Substitutions in an antibody Fv directed at a NIPSNAP family protein

The target is a NIPSNAP family protein from a Eubacteriaceae bacterium: MVYEMRIYHIAAGKRKELENRFQNVTFSLLEKHGIEVCDYWLDEEGKTLCYICRFGDSAMRNGQWEAFKTDPEWKAAKAKSEEKGALVDKIESYVVMRPDYIRPLWKE

The starting Fv, with heavy (HC) and light (LC) chains each numbered sequentially: VH: QVQLQQPGAELVMPGASVKLSCKASGYTFTDKNMHWVKQRPGEGLEWIGEIIIFIDYTNDNQKFKGKATLTVDKSSSTAYMQLSSLTSEDSAVYYCARDVYSARRSSNMDYWGQGTSVTVSS VL: DIQMTQSPSSLSASLGGKVTITCKASQDIVNILAWYQHKPGKGPRLLIHYASNLAPGIPSRFSGSGSGRDYSFSISNLEPVDIATYYCLQRRGTYTFGAGTKLELK

Backbone model:
Amino acid sequence: MVYEMRIYHIAAGKRKELENRFQNVTFSLLEKHGIEVCDYWLDEEGKTLCYICRFGDSAMRNGQWEAFKTDPEWKAAKAKSEEKGALVDKIESYVVMRPDYIRPLWKE
Amino acid sequence: QVQLQQPGAELVMPGASVKLSCKASGYTFTDKNMHWVKQRPGEGLEWIGEIIIFIDYTNDNQKFKGKATLTVDKSSSTAYMQLSSLTSEDSAVYYCARDVYSARRSSNMDYWGQGTSVTVSS
Amino acid sequence: DIQMTQSPSSLSASLGGKVTITCKASQDIVNILAWYQHKPGKGPRLLIHYASNLAPGIPSRFSGSGSGRDYSFSISNLEPVDIATYYCLQRRGTYTFGAGTKLELK
Repeated sequence: MVYEMRIYHIAAGKRKELENRFQNVTFSLLEKHGIEVCDYWLDEEGKTLCYICRFGDSAMRNGQWEAFKTDPEWKAAKAKSEEKGALVDKIESYVVMRPDYIRPLWKE
Repeated sequence: QVQLQQPGAELVMPGASVKLSCKASGYTFTDKNMHWVKQRPGEGLEWIGEIIIFIDYTNDNQKFKGKATLTVDKSSSTAYMQLSSLTSEDSAVYYCARDVYSARRSSNMDYWGQGTSVTVSS
Repeated sequence: DIQMTQSPSSLSASLGGKVTITCKASQDIVNILAWYQHKPGKGPRLLIHYASNLAPGIPSRFSGSGSGRDYSFSISNLEPVDIATYYCLQRRGTYTFGAGTKLELK
């Protein structure tokens, strides 16, 4: 099991547009391509959006992101939503692993 | 209270076009997607397409390309579906449905209109 | 496109009984499946989303299960208000309804 932590630095004034794209497009396409979102947060000021997703292994991760990025619906939605500027200044990504001594602390 | 208001019936001539309306209230219209669904008499439900309102992007069932065109008027919170070149096969009930992402990883058509019965007369 | 095979096409059951309806997808839909109730003259009503999650306000006598390509929907303690046609809907990338199951009481 491979986990990835993604951190979106939201462009000034673009929080609502980014949230709308996630709710109406991005989450659906992540599901389509089998990318499982474990949890999803905004910081208190609404300038940073982060989520954790997981994959069976590194090869699955690479293939599933490639399928997502090349999806014509994603390409169209990204282009259309960003006609007046990018919604995100920077995306940080960290591939992470759960240490053997840690179990999930949240009840699902 | 979320409501999707549709006219009850439309009687139309073969070969003509009709523009069906779906007026939304009780939520921010541009924050949600809208779907259209067809049901012929005695048959099941058939997905026509969706419009992602905030970016004016449509996902269409290929079966309905050239038949159905989805649009919105954001100022009146109204979604439209235009059906062209009407035949008896287009006689059906047409539903609009609001789509929202639920916290458990799926978009859902959670609120539906009552449907518009379209009759293509001879 | 993903095809959905819903079974049975109709069924009869007694008040207080239990019924089970199945849907099989032509490919893995990763639990992206919903169940709807449809009564004549009304819009469909969402019952179950993500294969097993009850929609808000839906009684626990409705349940869903399954994974991969194979999904099931059950109603226990049948009531007269449950007379309807039931549909599965897969929503992985596209949207495909099953053909429907008409439920009647004996």

All structures and outcomes described here are computed predictions, and none has been checked by experiment.

The first trial makes HC S107R in CDR-H3, where the serine only grazes target E31. The variant is a better predicted binder and becomes the incumbent, the design on which further substitutions are made and judged. The arginine hydrogen bonds to target S28 and the backbone of target N24. These bonds, made possible by its longer reach, probably outweigh a lost backbone hydrogen bond from HC S106 to target E31.

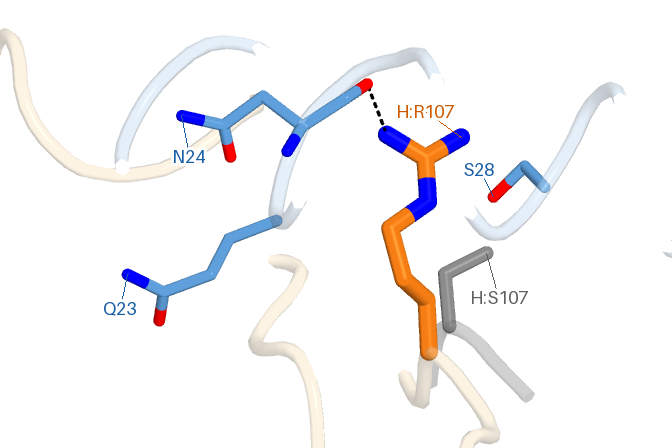
HC S107R, with the old side chain in gray, the new one in orange, and target Q23, N24 and S28 in blue. Only one of the repeated predictions is pictured each time, with dashes for its possible hydrogen bonds; the discussion ignores those that don't recur across predictions.

HC R105K replaces a CDR-H3 arginine that rests against target V37 and hydrogen bonds to its backbone. Predicted binding is essentially unchanged, so the incumbent stays. The lysine forms a salt bridge with target E36, apparently an even trade.

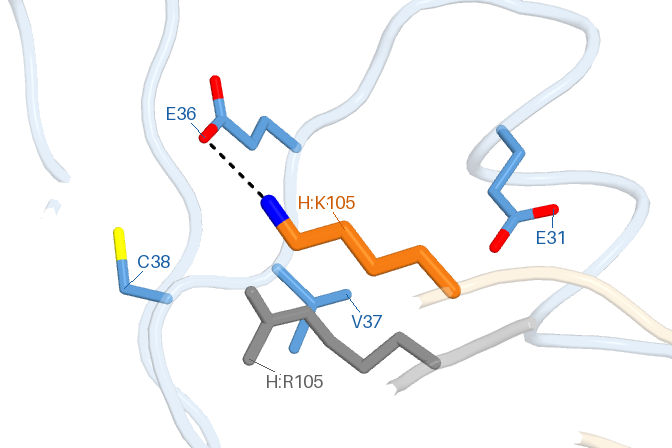
HC R105K beside target E36, V37 and C38.

HC F54H + R105V + R107Q alters both of those arginines and a CDR-H2 phenylalanine lying against target N20. The combination is predicted to be severely damaging and is dropped. The variant cannot be placed reliably on the target, so contacts cannot explain the loss or assign it to one substitution.

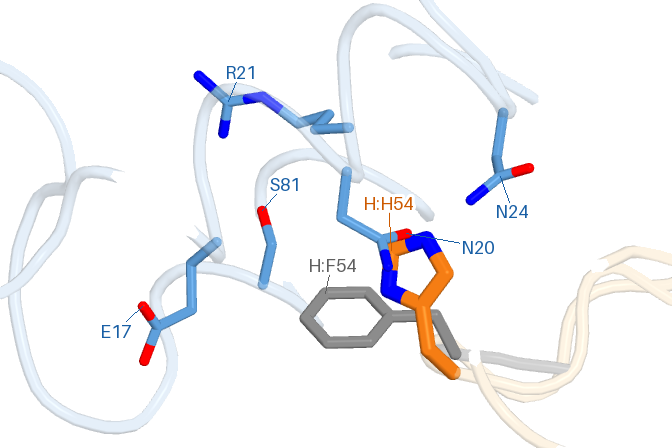
HC F54H, overlaid on the incumbent's pose, near target N20, R21 and N24.

HC I52K puts a charge in CDR-H2 where isoleucine touches target V25 and E73. It is predicted to be tolerated, without gain, and is not kept. The lysine hydrogen bonds to the backbone of target N24 and forms a salt bridge with target E73, but HC N59 loses its hydrogen bond to that glutamate. Gains and losses may simply cancel.

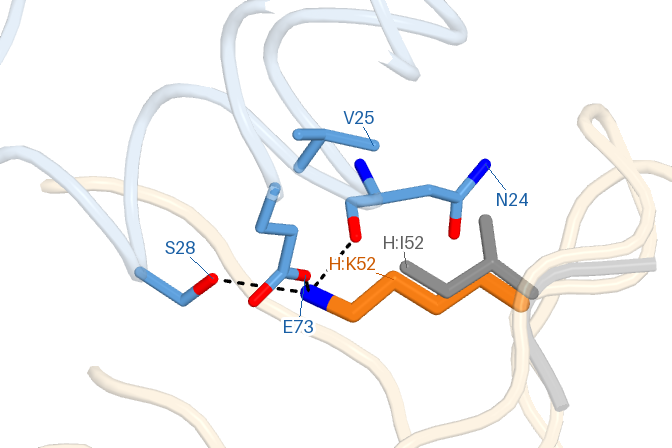
HC I52K among target N24, V25 and E73.

In the same loop, HC Y57L replaces a tyrosine that leans on target E73 and A76. Predicted binding is improved, and this variant becomes the incumbent. The leucine settles against target A76 and A77, although HC D31 loses a hydrogen bond to target N20. A compact aliphatic group plausibly fits these helical alanines better than a long aromatic one.

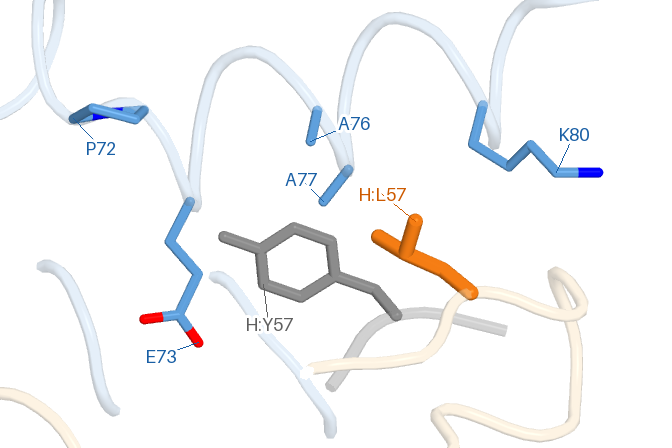
HC Y57L facing target E73, A76 and A77.

HC I55S shortens a nearby isoleucine that nestles among target A77, K80 and S81. The result is a far poorer predicted binder, and the isoleucine stays. Serine merely brushes target K80, which suggests that nonpolar bulk against this helix is an important support.

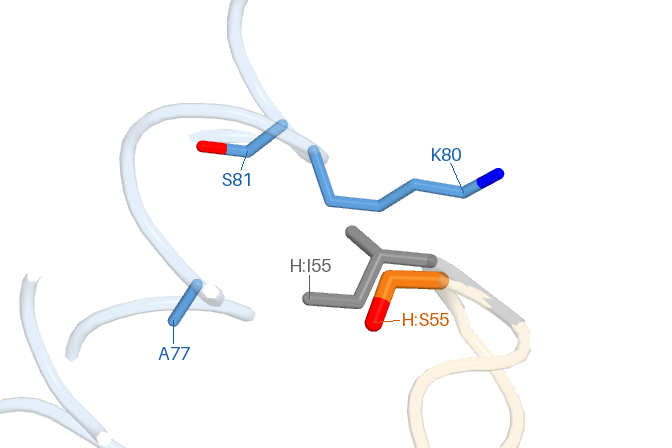
HC I55S with target A77, K80 and S81.

HC I55K + L57I + R104N changes that isoleucine, the leucine on target A76 and A77, and a CDR-H3 arginine that scarcely reaches target K107. Predicted binding is sharply reduced, and the set is discarded. No dependable pose emerges. Lysine near target K80 could be unfavorable, but this trial cannot separate the substitutions.

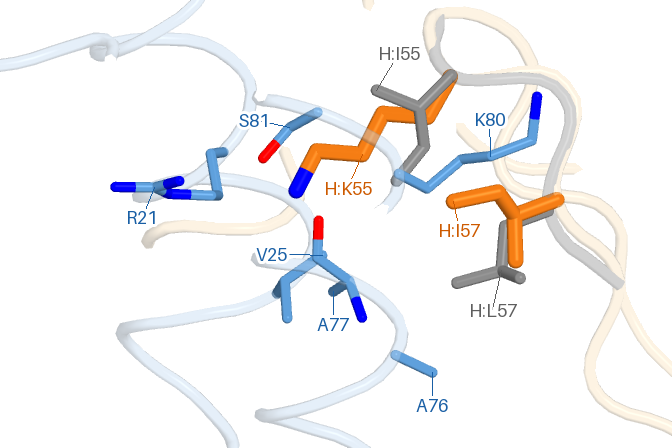
HC I55K + L57I, overlaid on the incumbent's pose, near target A76, A77, K80 and S81.

In CDR-H1, HC D31E lengthens an aspartate whose backbone hydrogen bonds to target N24. Predicted binding is about the same, and the incumbent stands. The glutamate keeps that bond and forms a salt bridge with target K16. HC R105 also pairs with target E36, and HC E50 no longer lies close to the like charge of target E73. These favorable-looking changes do not explain the flat outcome.

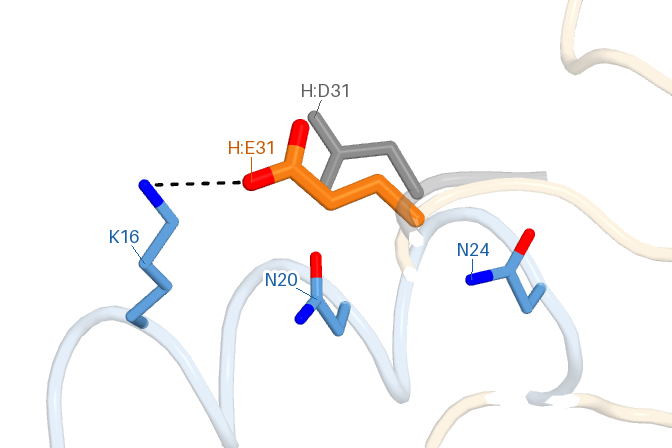
HC D31E alongside target K16, N20 and N24.

HC D31S + D56Y + R107S replaces the same aspartate, another that skims target K80, and the arginine bonded to target N24 and S28. Together they are predicted to diminish binding greatly, and none is retained. HC S31 keeps the backbone bond and HC Y56 remains peripheral, while HC S107 hardly reaches target S28 and E31. Given the first trial, losing the arginine is the likeliest cause, though the others may contribute.

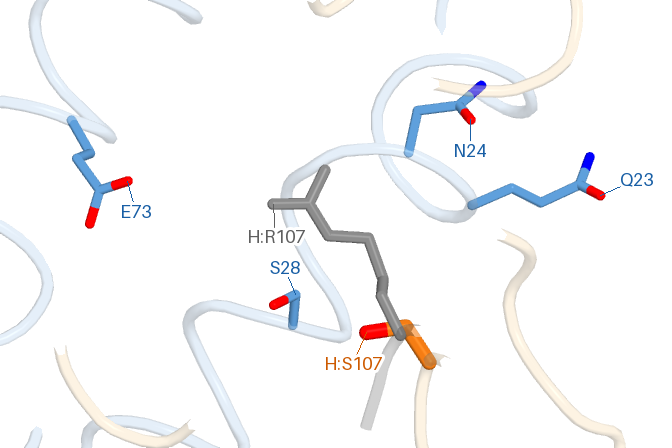
HC R107S near target Q23, N24 and S28.

HC I52V + LC V30F + LC I32T spans CDR-H2 and CDR-L1. Beforehand, HC I52 contacts target V25, while LC I32 rests on target E31 and LC V30 only grazes it. The combination is predicted to boost binding and becomes the incumbent. HC V52 and LC T32 preserve their predecessors' contacts, LC F30 lies against target G34, and LC R91 gains a salt bridge with target E31. Glycine leaves backbone exposed for a ring to cover, which may help, but no single substitution can be credited.

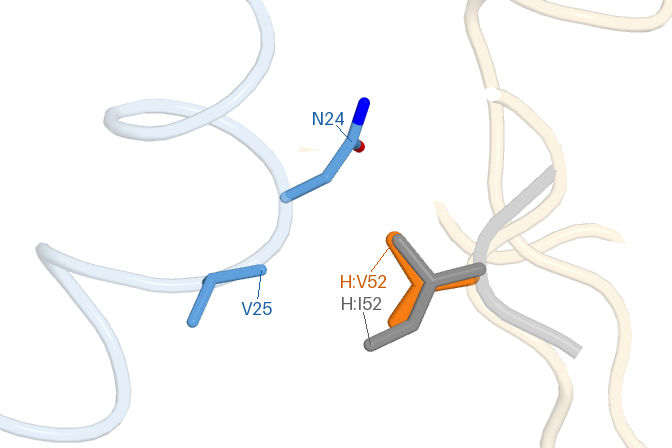
HC I52V next to target N24 and V25.

LC R91T replaces the CDR-L3 arginine that makes this salt bridge. The variant is a poorer predicted binder and is set aside. Threonine finds no lasting contact, and LC F30 leaves target G34. A new salt bridge from HC R105 to target E36 and a hydrogen bond from LC R92 to the backbone of target E31 seem insufficient compensation.

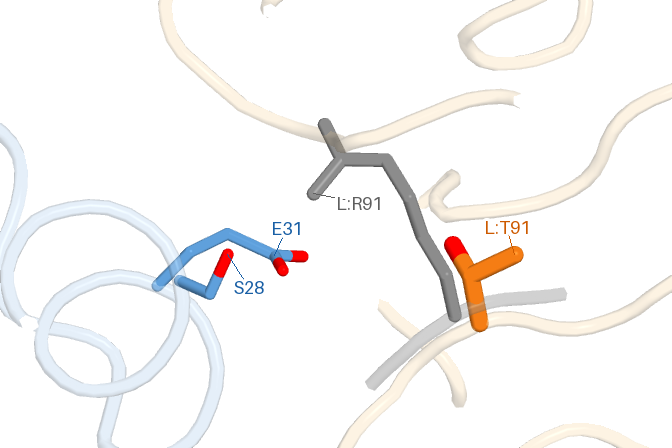
LC R91T with target S28 and E31.

LC G93W adds a large ring system where glycine makes only glancing contact with target K32. It is predicted to be damaging, so the glycine remains. The tryptophan does pack against target K32, and contacts alone do not explain the loss. Perhaps the loop needs the backbone freedom of glycine.

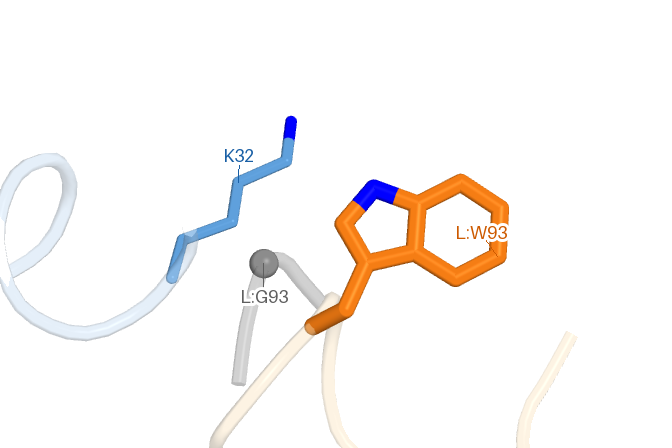
LC G93W beside target K32.

The next trial is HC L57F + HC R107Y + LC R92K. In the incumbent, HC L57 covers target A76 and A77, HC R107 hydrogen bonds to target Q23, N24 and S28, and LC R92 lies along target K32 and bonds to its backbone. Predicted binding is greatly reduced, and the incumbent holds. The phenylalanine touches target E73 and A76, and the lysine scarcely meets target K32. The tyrosine contacts target Q23, F27, S28 and E31 but lacks the hydrogen bonds to target N24 and S28. The LC R91 salt bridge and some CDR-H2 packing also disappear, so the damage may be distributed.

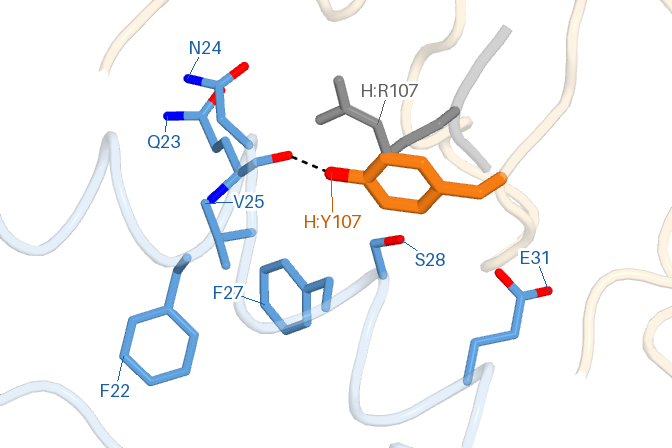
HC R107Y among target Q23, N24, F27, S28 and E31.

LC R92Y alone exchanges the arginine on target K32 for an aromatic residue. This gives a much poorer predicted binder, which is not carried forward. Tyrosine retains both the packing and the backbone hydrogen bond, so its own contacts do not explain the drop. The missing positive charge may matter, as may the accompanying loss of LC F30 contact with target G34.

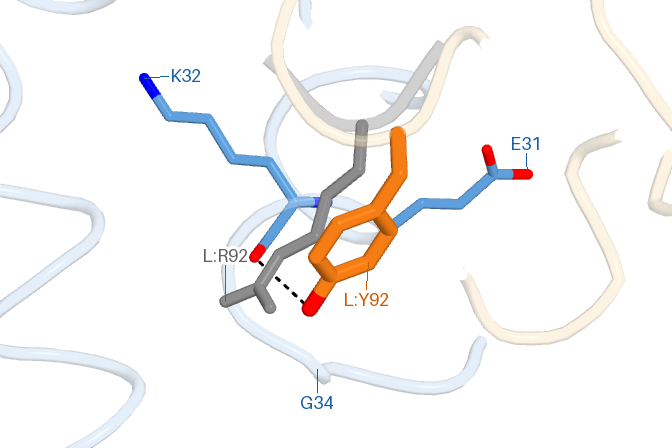
LC R92Y near target E31, K32 and G34.

HC Y101W enlarges a CDR-H3 ring that sits on target Q23 and F27. The substitution is predicted to be roughly neutral, and tyrosine is kept. Tryptophan covers the same residues, suggesting that either aromatic face serves.

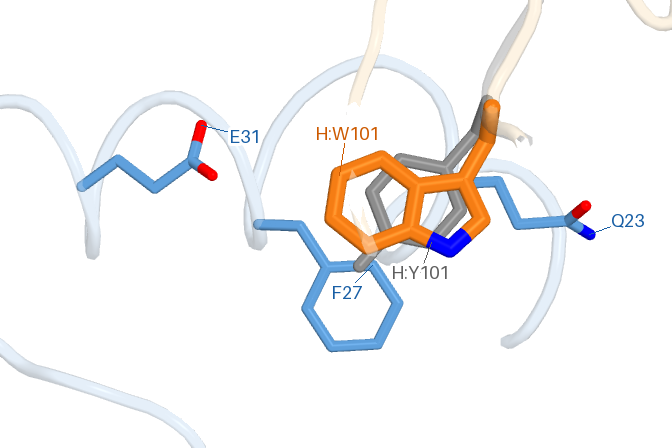
HC Y101W against target Q23 and F27.

The best design overall carries HC I52V + Y57L + S107R and LC V30F + I32T, and is a far better predicted binder than the start, with a confidently modelled interface: VH: QVQLQQPGAELVMPGASVKLSCKASGYTFTDKNMHWVKQRPGEGLEWIGEIVIFIDLTNDNQKFKGKATLTVDKSSSTAYMQLSSLTSEDSAVYYCARDVYSARRSRNMDYWGQGTSVTVSS VL: DIQMTQSPSSLSASLGGKVTITCKASQDIFNTLAWYQHKPGKGPRLLIHYASNLAPGIPSRFSGSGSGRDYSFSISNLEPVDIATYYCLQRRGTYTFGAGTKLELK

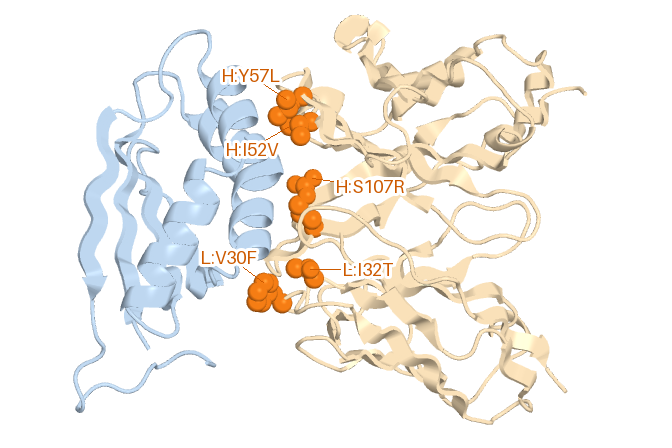
The final complex, with the target pale blue, the binder pale orange, and side chains that differ from the start as orange spheres.

For this target, the predictions favor arginine at HC 107 to hydrogen bond with target Q23, N24 and S28, and arginines at LC 91 and LC 92 to engage target E31 and K32. They favor aliphatic side chains, HC I55 and HC L57, against the target helix spanning A76 to S81. Tyrosine or tryptophan suits HC 101, while HC V52, LC F30 and LC T32 are supported only as a group. Extra salt bridges from HC 31, 52 or 105 bring no clear predicted gain. The changes to avoid are a small polar residue at HC 55, bulk at LC 93, and replacement of the arginines at HC 107, LC 91 and LC 92.